How does a binder grip a surface where exposed tryptophans sit among arginines, a lysine and a glutamate? Aromatic rings generally welcome nonpolar cover, while charged groups are costly to bury without a partner. A nanobody meets this problem on the helices and loops of our target, identified only as a cytoplasmic protein. All structures and outcomes here are computed, and none is measured in an experiment.

Target sequence: MQTFLPYADFEKTAKCLDWRRLGNQRVEAMLIIKNLEGERDSWYHHPAVQMWRGYIDALKLYFNVISKEWEHRGFEHNLGYYDVDSEQMEFPPWLGDELFHKSHKSNLLRKDPDFYSQYGWDVPADLDYVWPIEQNR

Starting nanobody: EVQLVESGGGLVQPGGSLRLSCAASGRTDDILFMGWFRQAPGQEREFVALIILDDGFTDYSDSAKGRFTISRDNAKNTVYLQMNSLKPEDTGVYFCAALEVIHSDKLYWGQGTQVTVSS

The two are predicted to dock like this:
């Protein structure tokens, strides 16, 4: 489970994802948003949920951007969109961290090496995810 | 579509153990998680355990933590629930569930397997 961010820029991220990752990210992002809003017992301890705590509006923007790219590619999107004020938005402090984004590129290369090799990312395909919440700050 | 087939339920004495299995077939490449829910008569279906298939992350209800273990096979098509130190309040129908996220956006359910903990 992950919100894939090979790039800090959400639109650049959405445009680079293969169709399967792009489709999954719509639903995964929505589930994380619902967990953060509901504070449920199930899987809210997952680092992918915890790293967005305090930044739910930025995650809603991520969902909207991913979902717009999904529809632009001709797929049906039935999950709606969030109303967010992107001009007043606070972004997570880990967004733009080179090691964080490199770990996401590494994972994408591992998932579909034929597709992601086109981007010329100079990263090994065996890096672990960097999870910012592991620092417990 | 995804099909789920459960097995391993039965009658057991308090303090005993059971191992439930759930085999997934069909469109399994896009399953985000698999998990177990249970339902006692007259009750709502309650969460027991889940596993995120791509990274192996597991989570449990408070009632299951420390007694139950969810795991998967090497091919990630079958999940298990090892239930130890069973109590009468664990009695119910145990349902396997899978969330497939691309083609249907829906939760798939197995048929359920009965677990009865009674002396």
């Amino acid at each position: 489970m992950q919100t894939f961010l090979p790039y800090a820029d959400f639109e650049k991220t959405a445009k680079c994802l293969d169709w399967r990752r792009l489709g999954n990210q719509r639903v995964e992002a929505m589930l994380i948003i619902k967990n953060l809003e509901g504070e449920r017992d199930s899987w809210y301890h997952h680092p992918a949920v915890q790293m967005w705590r305090g930044y739910i509006d930025a995650l809603k923007l991520y969902f909207n951007v991913i979902s717009k790219e999904w529809e632009h590619r001709g797929f049906e999107h039935n999950l709606g969109y969030y109303d967010v004020d992107s001009e007043q938005m606070e972004f997570p402090p880990w967004l733009g961290d080179e090691l964080f984004h490199k770990s996401h590129k590494s994972n994408l290369l591992r998932k579909d090496p034929d597709f992601y090799s086109q981007y010329g990312w100079d990263v090994p395909a065996d890096l672990d995810y960097v999870w910012p919440i592991e620092q417990n700050r | 579509e995804v099909q789920l087939v459960e097995s391993g339920g039965g009658l057991v004495q308090p303090g005993g153990s059971l191992r439930l299995s759930c085999a997934a077939s069909g469109r399994t490449d896009d399953i985000l998680f698999m998990g177990w829910f249970r339902q006692a008569p007259g009750q709502e279906r309650e969460f027991v355990a889940l596993i995120i298939l791509d990274d192996g992350f597991t989570d449990y209800s408070d009632s299951a933590k420390g007694r139950f273990t969810i795991s998967r096979d090497n091919a990630k098509n079958t999940v298990y629930l090892q239930m130890n130190s069973l109590k009468p309040e664990d009695t119910g129908v145990y349902f396997c569930a899978a969330l497939e996220v691309i083609h249907s956006d829906k939760l798939y359910w197995g048929q359920g397997t009965q677990v009865t903990v009674s002396s």

Numbering runs sequentially along each chain, with no antibody scheme. At the start, binder D30, D54 and D105, one from each binding loop (CDR1 to CDR3), form salt bridges with target R20, K111 and R26, respectively. Binder I102 rests against target W19, while binder L50, F57 and D59 gather at target W43. Each step makes substitutions in the working design, the best nanobody so far.

What happens when D29W, L32D, D55F and I102T are made together? The set is predicted to impair binding. Originally, binder D29 grazes target R20, binder L32 lies against target E28, binder D55 hydrogen-bonds to the backbone of target M1, and binder I102 covers target W19. The variant cannot be placed reliably, so its contacts are unknown. An aspartate beside target E28 could be repelled, though any of the substitutions may contribute.

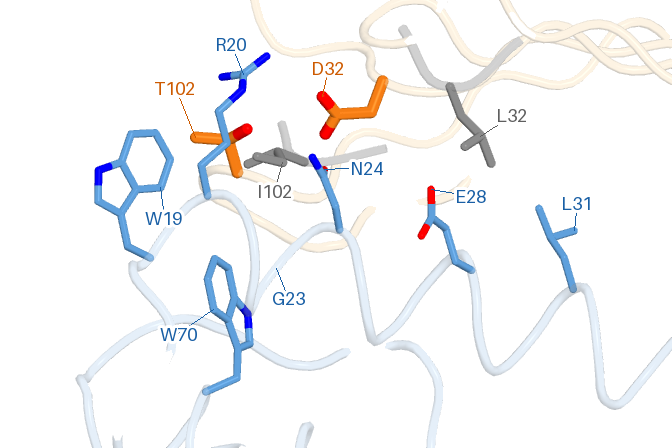
I102T and L32D near target W19, R20 and E28, with old side chains in gray, new ones in orange and target residues in blue. In every panel, a dashed line is a polar contact in that particular model; a bond that most other predictions lack is treated as absent in the text.

How do D29W, D54W, F57L and D59T fare? The calculation disfavors them and finds no dependable binding position. Tryptophan cannot reproduce the salt bridge from binder D54 to target K111. Binder F57 and D59, which both meet target W43, change as well, so the cause cannot be assigned to one site.

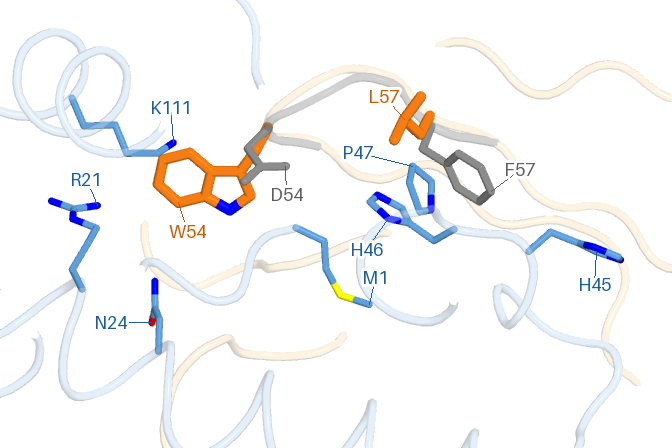
D54W and F57L, laid onto the earlier pose, near target M1, R21, H46 and K111.

What about the milder chemistry of D29N, D54S, I102V and D105S? By the model, this variant is less likely to bind, and its placement is uncertain. The serines remove the charges that paired with target K111 and R26, and valine offers less surface to target W19. Losing several acids at a site rich in basic residues is a plausible cost.

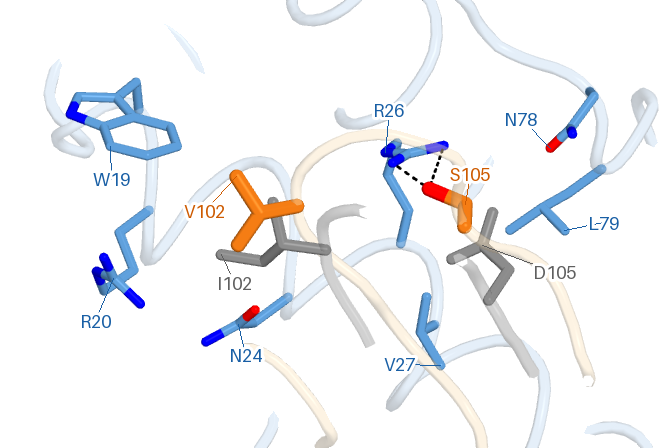
D105S and I102V with target W19, R26, N78 and L79.

Does pairing D30Y with D55E change the picture? The pair is predicted to impair binding, with no trustworthy new contacts to inspect. Tyrosine gives up the salt bridge to target R20. Glutamate keeps the charge of binder D55 but reaches one carbon farther, which may spoil the hydrogen bond to the backbone of target M1.

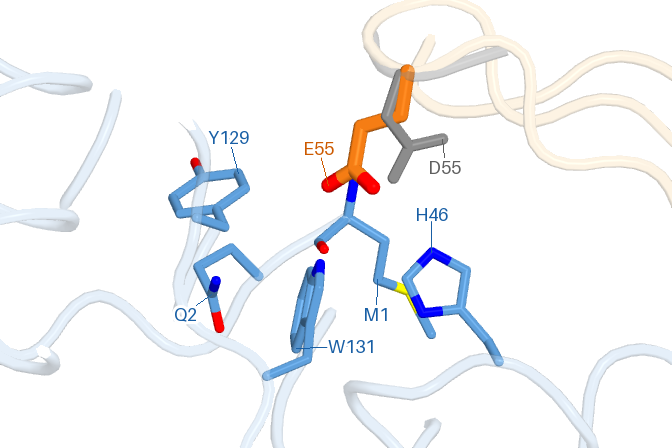
D55E, laid onto the earlier pose, near target M1, Q2 and H46.

What if D30R alone reverses a charge in CDR1? Predicted binding stays about the same, and the substitution is not kept. The salt bridge to target R20 disappears, and the new arginine finds no lasting partner. The nanobody shifts, bringing its L32, D54 and V101 against target G23, R20 and W19, respectively. Meanwhile, binder D54 loses its bridge to target K111, binder D55 its bond to target M1, and binder D59 its packing against target W43. The gains may offset the losses.

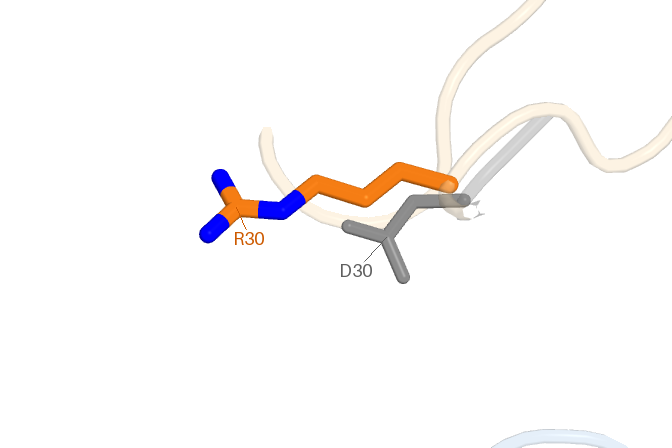
D30R, with the old binder laid onto the new pose and no target residue near enough to draw.

How does the nanobody respond to D30G, D54Y, D55S and I102S? It becomes less likely to bind, by the model, and settles into no clear pose. The original residues engaged target R20, K111, M1 and W19, in that order. Since the previous step tolerated losing binder D30, suspicion leans toward the other positions, although glycine could also loosen CDR1.

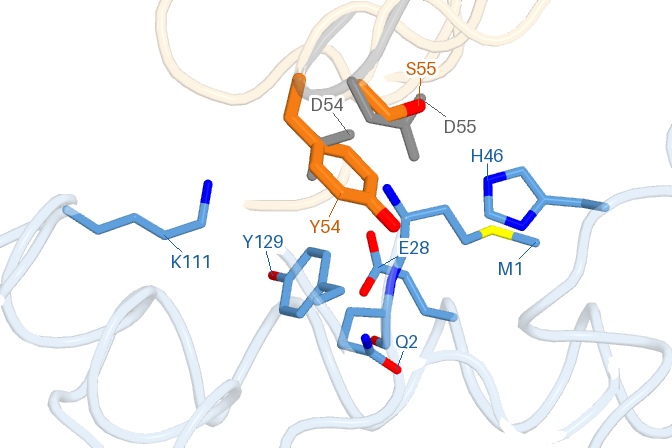
D54Y and D55S, laid onto the earlier pose, near target M1, E28 and K111.

What does lengthening an acid through D29E do? The calculation is essentially indifferent, so the working design keeps D29. Both side chains only brush target R20, which fits a peripheral position. The bridge between binder D54 and target K111 also drops out, suggesting that this particular pairing is not indispensable.

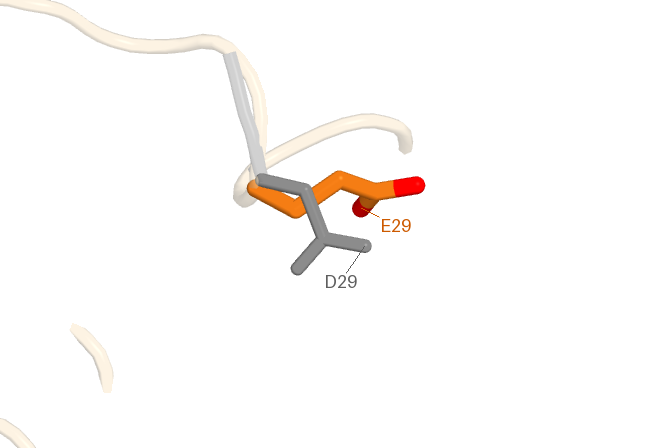
D29E, with the old binder laid onto the new pose and no target residue within drawing range.

How do two glutamines, D54Q and I102Q, suit the site? They are disfavored by the calculation, which leaves the complex poorly defined. One neutralizes the acid facing target K111, and the other puts a polar amide where isoleucine met target W19. Either weaker charge attraction or poorer cover for the ring could explain the result.

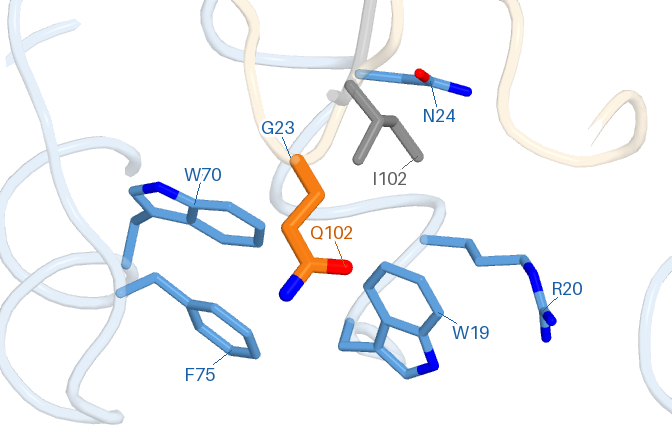
I102Q among target W19, R20, W70 and F75.

What follows from D55N and F57L in CDR2? Together they are predicted to impair binding. Binder D55 had bonded to the backbone of target M1, and binder F57 had leaned on target W43 and H46. Asparagine can still form hydrogen bonds and leucine is still nonpolar, so without a reliable new pose the contacts offer no clear explanation.

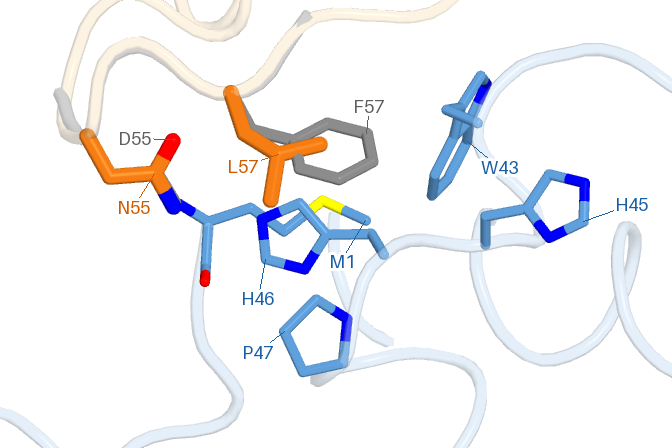
F57L and D55N, laid onto the earlier pose, near target M1, W43 and H46.

What is the effect of D105N on its own? The model finds binding less likely and no longer places the nanobody with confidence. Binder D105 in CDR3 had formed a salt bridge with target R26. Asparagine has nearly the same size and shape but no charge, so this isolated substitution points to the negative charge as the useful feature.

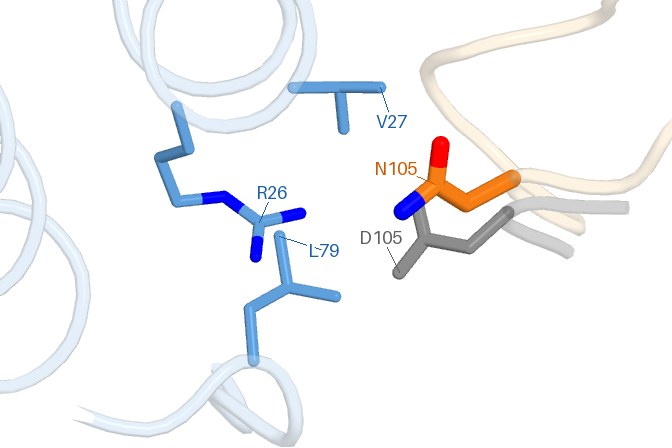
D105N, laid onto the earlier pose, beside target R26, V27 and L79.

Where do D29Q, D54M, H103W and D105E lead? The calculation disfavors the combination, and its contacts remain unresolved. Methionine removes the acid near target K111, and tryptophan adds bulk where binder H103 had no consistent partner. Glutamate retains a charge for target R26 but may hold it at an awkward distance. This step cannot separate those possibilities.

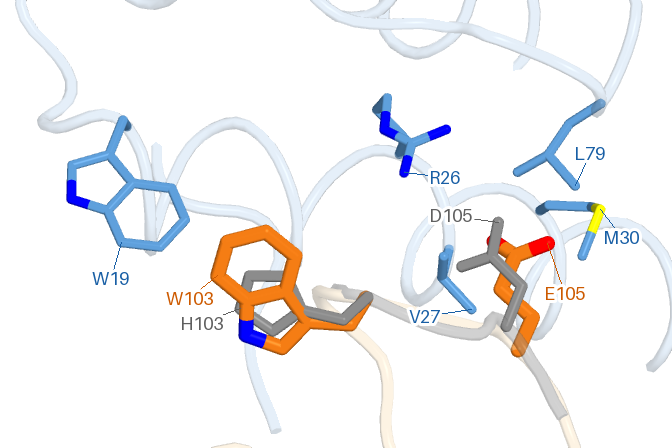
D105E and H103W, laid onto the earlier pose, near target W19, R26 and L79.

How is I52R received in CDR2? It is predicted to impair binding, and no convincing pose emerges. Binder I52 had nestled against target M1. A long, charged side chain probably fits poorly in a space occupied by a compact hydrocarbon.

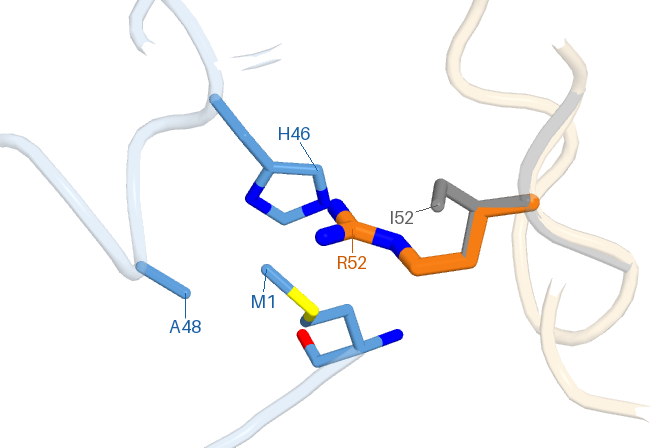
I52R, laid onto the earlier pose, with target M1, H46 and A48.

What about two leucines, D55L and F57L? By the model, the variant is less likely to bind, so the starting sequence remains the working design. A leucine side chain at binder position 55 cannot hydrogen-bond to target M1, and F57L reshapes the surface facing target W43 and H46. The new arrangement is uncertain, and either substitution could be responsible.

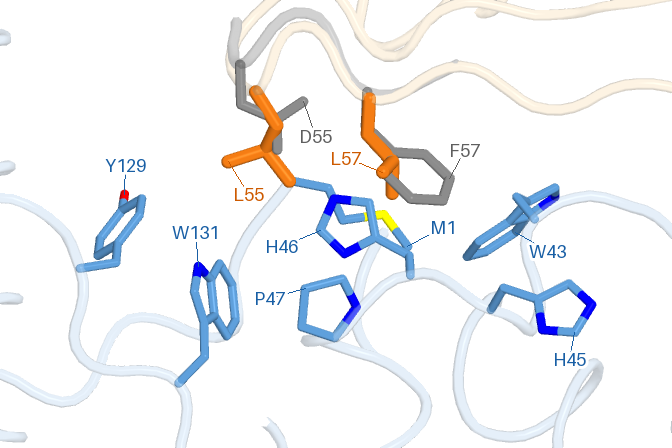
F57L and D55L, laid onto the earlier pose, near target M1, W43 and H46.

What do I102F and S104G do in CDR3? They are predicted to improve binding, and both enter the working design. Where isoleucine touched only target W19, phenylalanine reaches target W19, R20 and W70. Binder S104 had no regular contact, whereas G104 makes a backbone hydrogen bond to target N78. A close approach of like charges, binder D62 and target D41, also disappears. The broader ring may fill the aromatic patch while glycine lets the loop adjust, but the credit belongs to the pair.

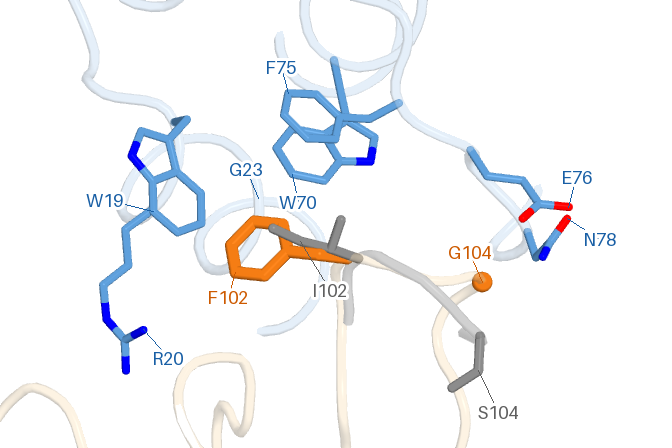
I102F and S104G, with the old binder laid onto the new pose, near target W19, R20, W70 and N78.

What happens when F57S trades a ring for a hydroxyl? The calculation favors it, and it is carried forward. In the working design, binder F57 lay against target M1, W43 and H46. Serine still touches target W43 and adds a hydrogen bond to the backbone of target M1. Nearby, binder L50 gains contact with target W43, and the backbone of binder Y60 bonds to target S42. The smaller residue may let this face of the nanobody sit closer.

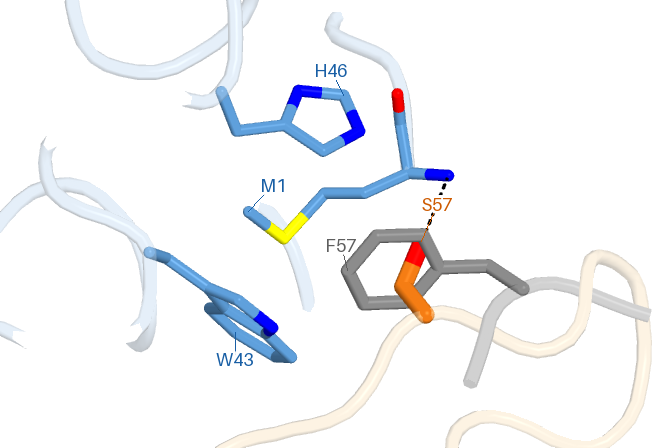
F57S beside target M1, W43 and H46.

How do L32F, F33G, V101I and F102R fare together? They are predicted to improve binding by a large margin, and all are kept. Binder L32, by now resting on target N24 and V27, becomes a phenylalanine that also reaches target E28 and L31. Binder F33 had only skimmed target V27, and G33 makes no stable contact, though it may free up room. Binder I101 keeps valine's backbone hydrogen bond to target R26 and adds packing against target G23 and N24.

Binder R102 stays on target W19 and exchanges target R20 and W70 for F75, plausibly because arginine's long chain and flat tip suit aromatic faces. Elsewhere, binder D54 gains a salt bridge with target R21, while binder D30 loses its bridge to target R20 and binder L50 leaves target W43. Fuller coverage of the helix is a reasonable explanation, but no substitution is isolated.

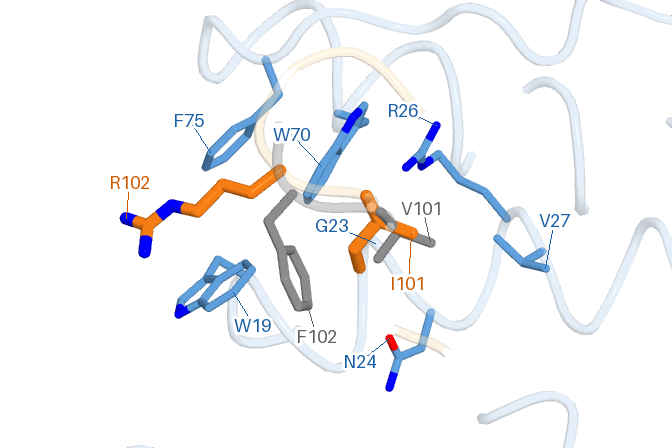
V101I and F102R with target W19, G23, N24, R26 and F75.

This design is the best overall and, by the model, far more likely to bind than the start. It carries L32F, F33G, F57S, V101I, I102R and S104G, and its interface is predicted with confidence.

Final nanobody: EVQLVESGGGLVQPGGSLRLSCAASGRTDDIFGMGWFRQAPGQEREFVALIILDDGSTDYSDSAKGRFTISRDNAKNTVYLQMNSLKPEDTGVYFCAALEIRHGDKLYWGQGTQVTVSS

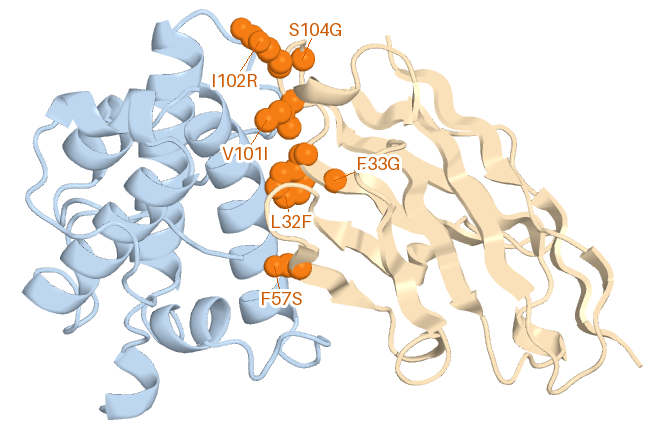
The whole final complex, with the target in pale blue, the binder in pale orange and side chains that differ from the start as orange spheres.

The predictions favor a binder that lays nonpolar side chains along the target helix from G23 to L31, as binder F32, L99 and I101 do. At binder position 102, they favor designs with a large side chain bearing a flat group, phenylalanine or arginine, against target W19. Small residues appear to suit the target's loops: binder S57 bonds to the backbone of target M1, and binder G104 to target N78. Binder I52, T58 and D59 hold target W43.

The clearest charge preference is for aspartate at binder position 105, facing target R26. Binder D54, which pairs with target R21 and K111, and binder D55, which bonds to target M1 despite lying near target E28, also look worth keeping, although they change only in combinations. The acids at binder positions 29 and 30 seem more negotiable. The predictions argue against neutralizing binder position 105 or putting arginine at 52 and, less certainly, against an acid at 32 or a small or neutral polar residue at 102.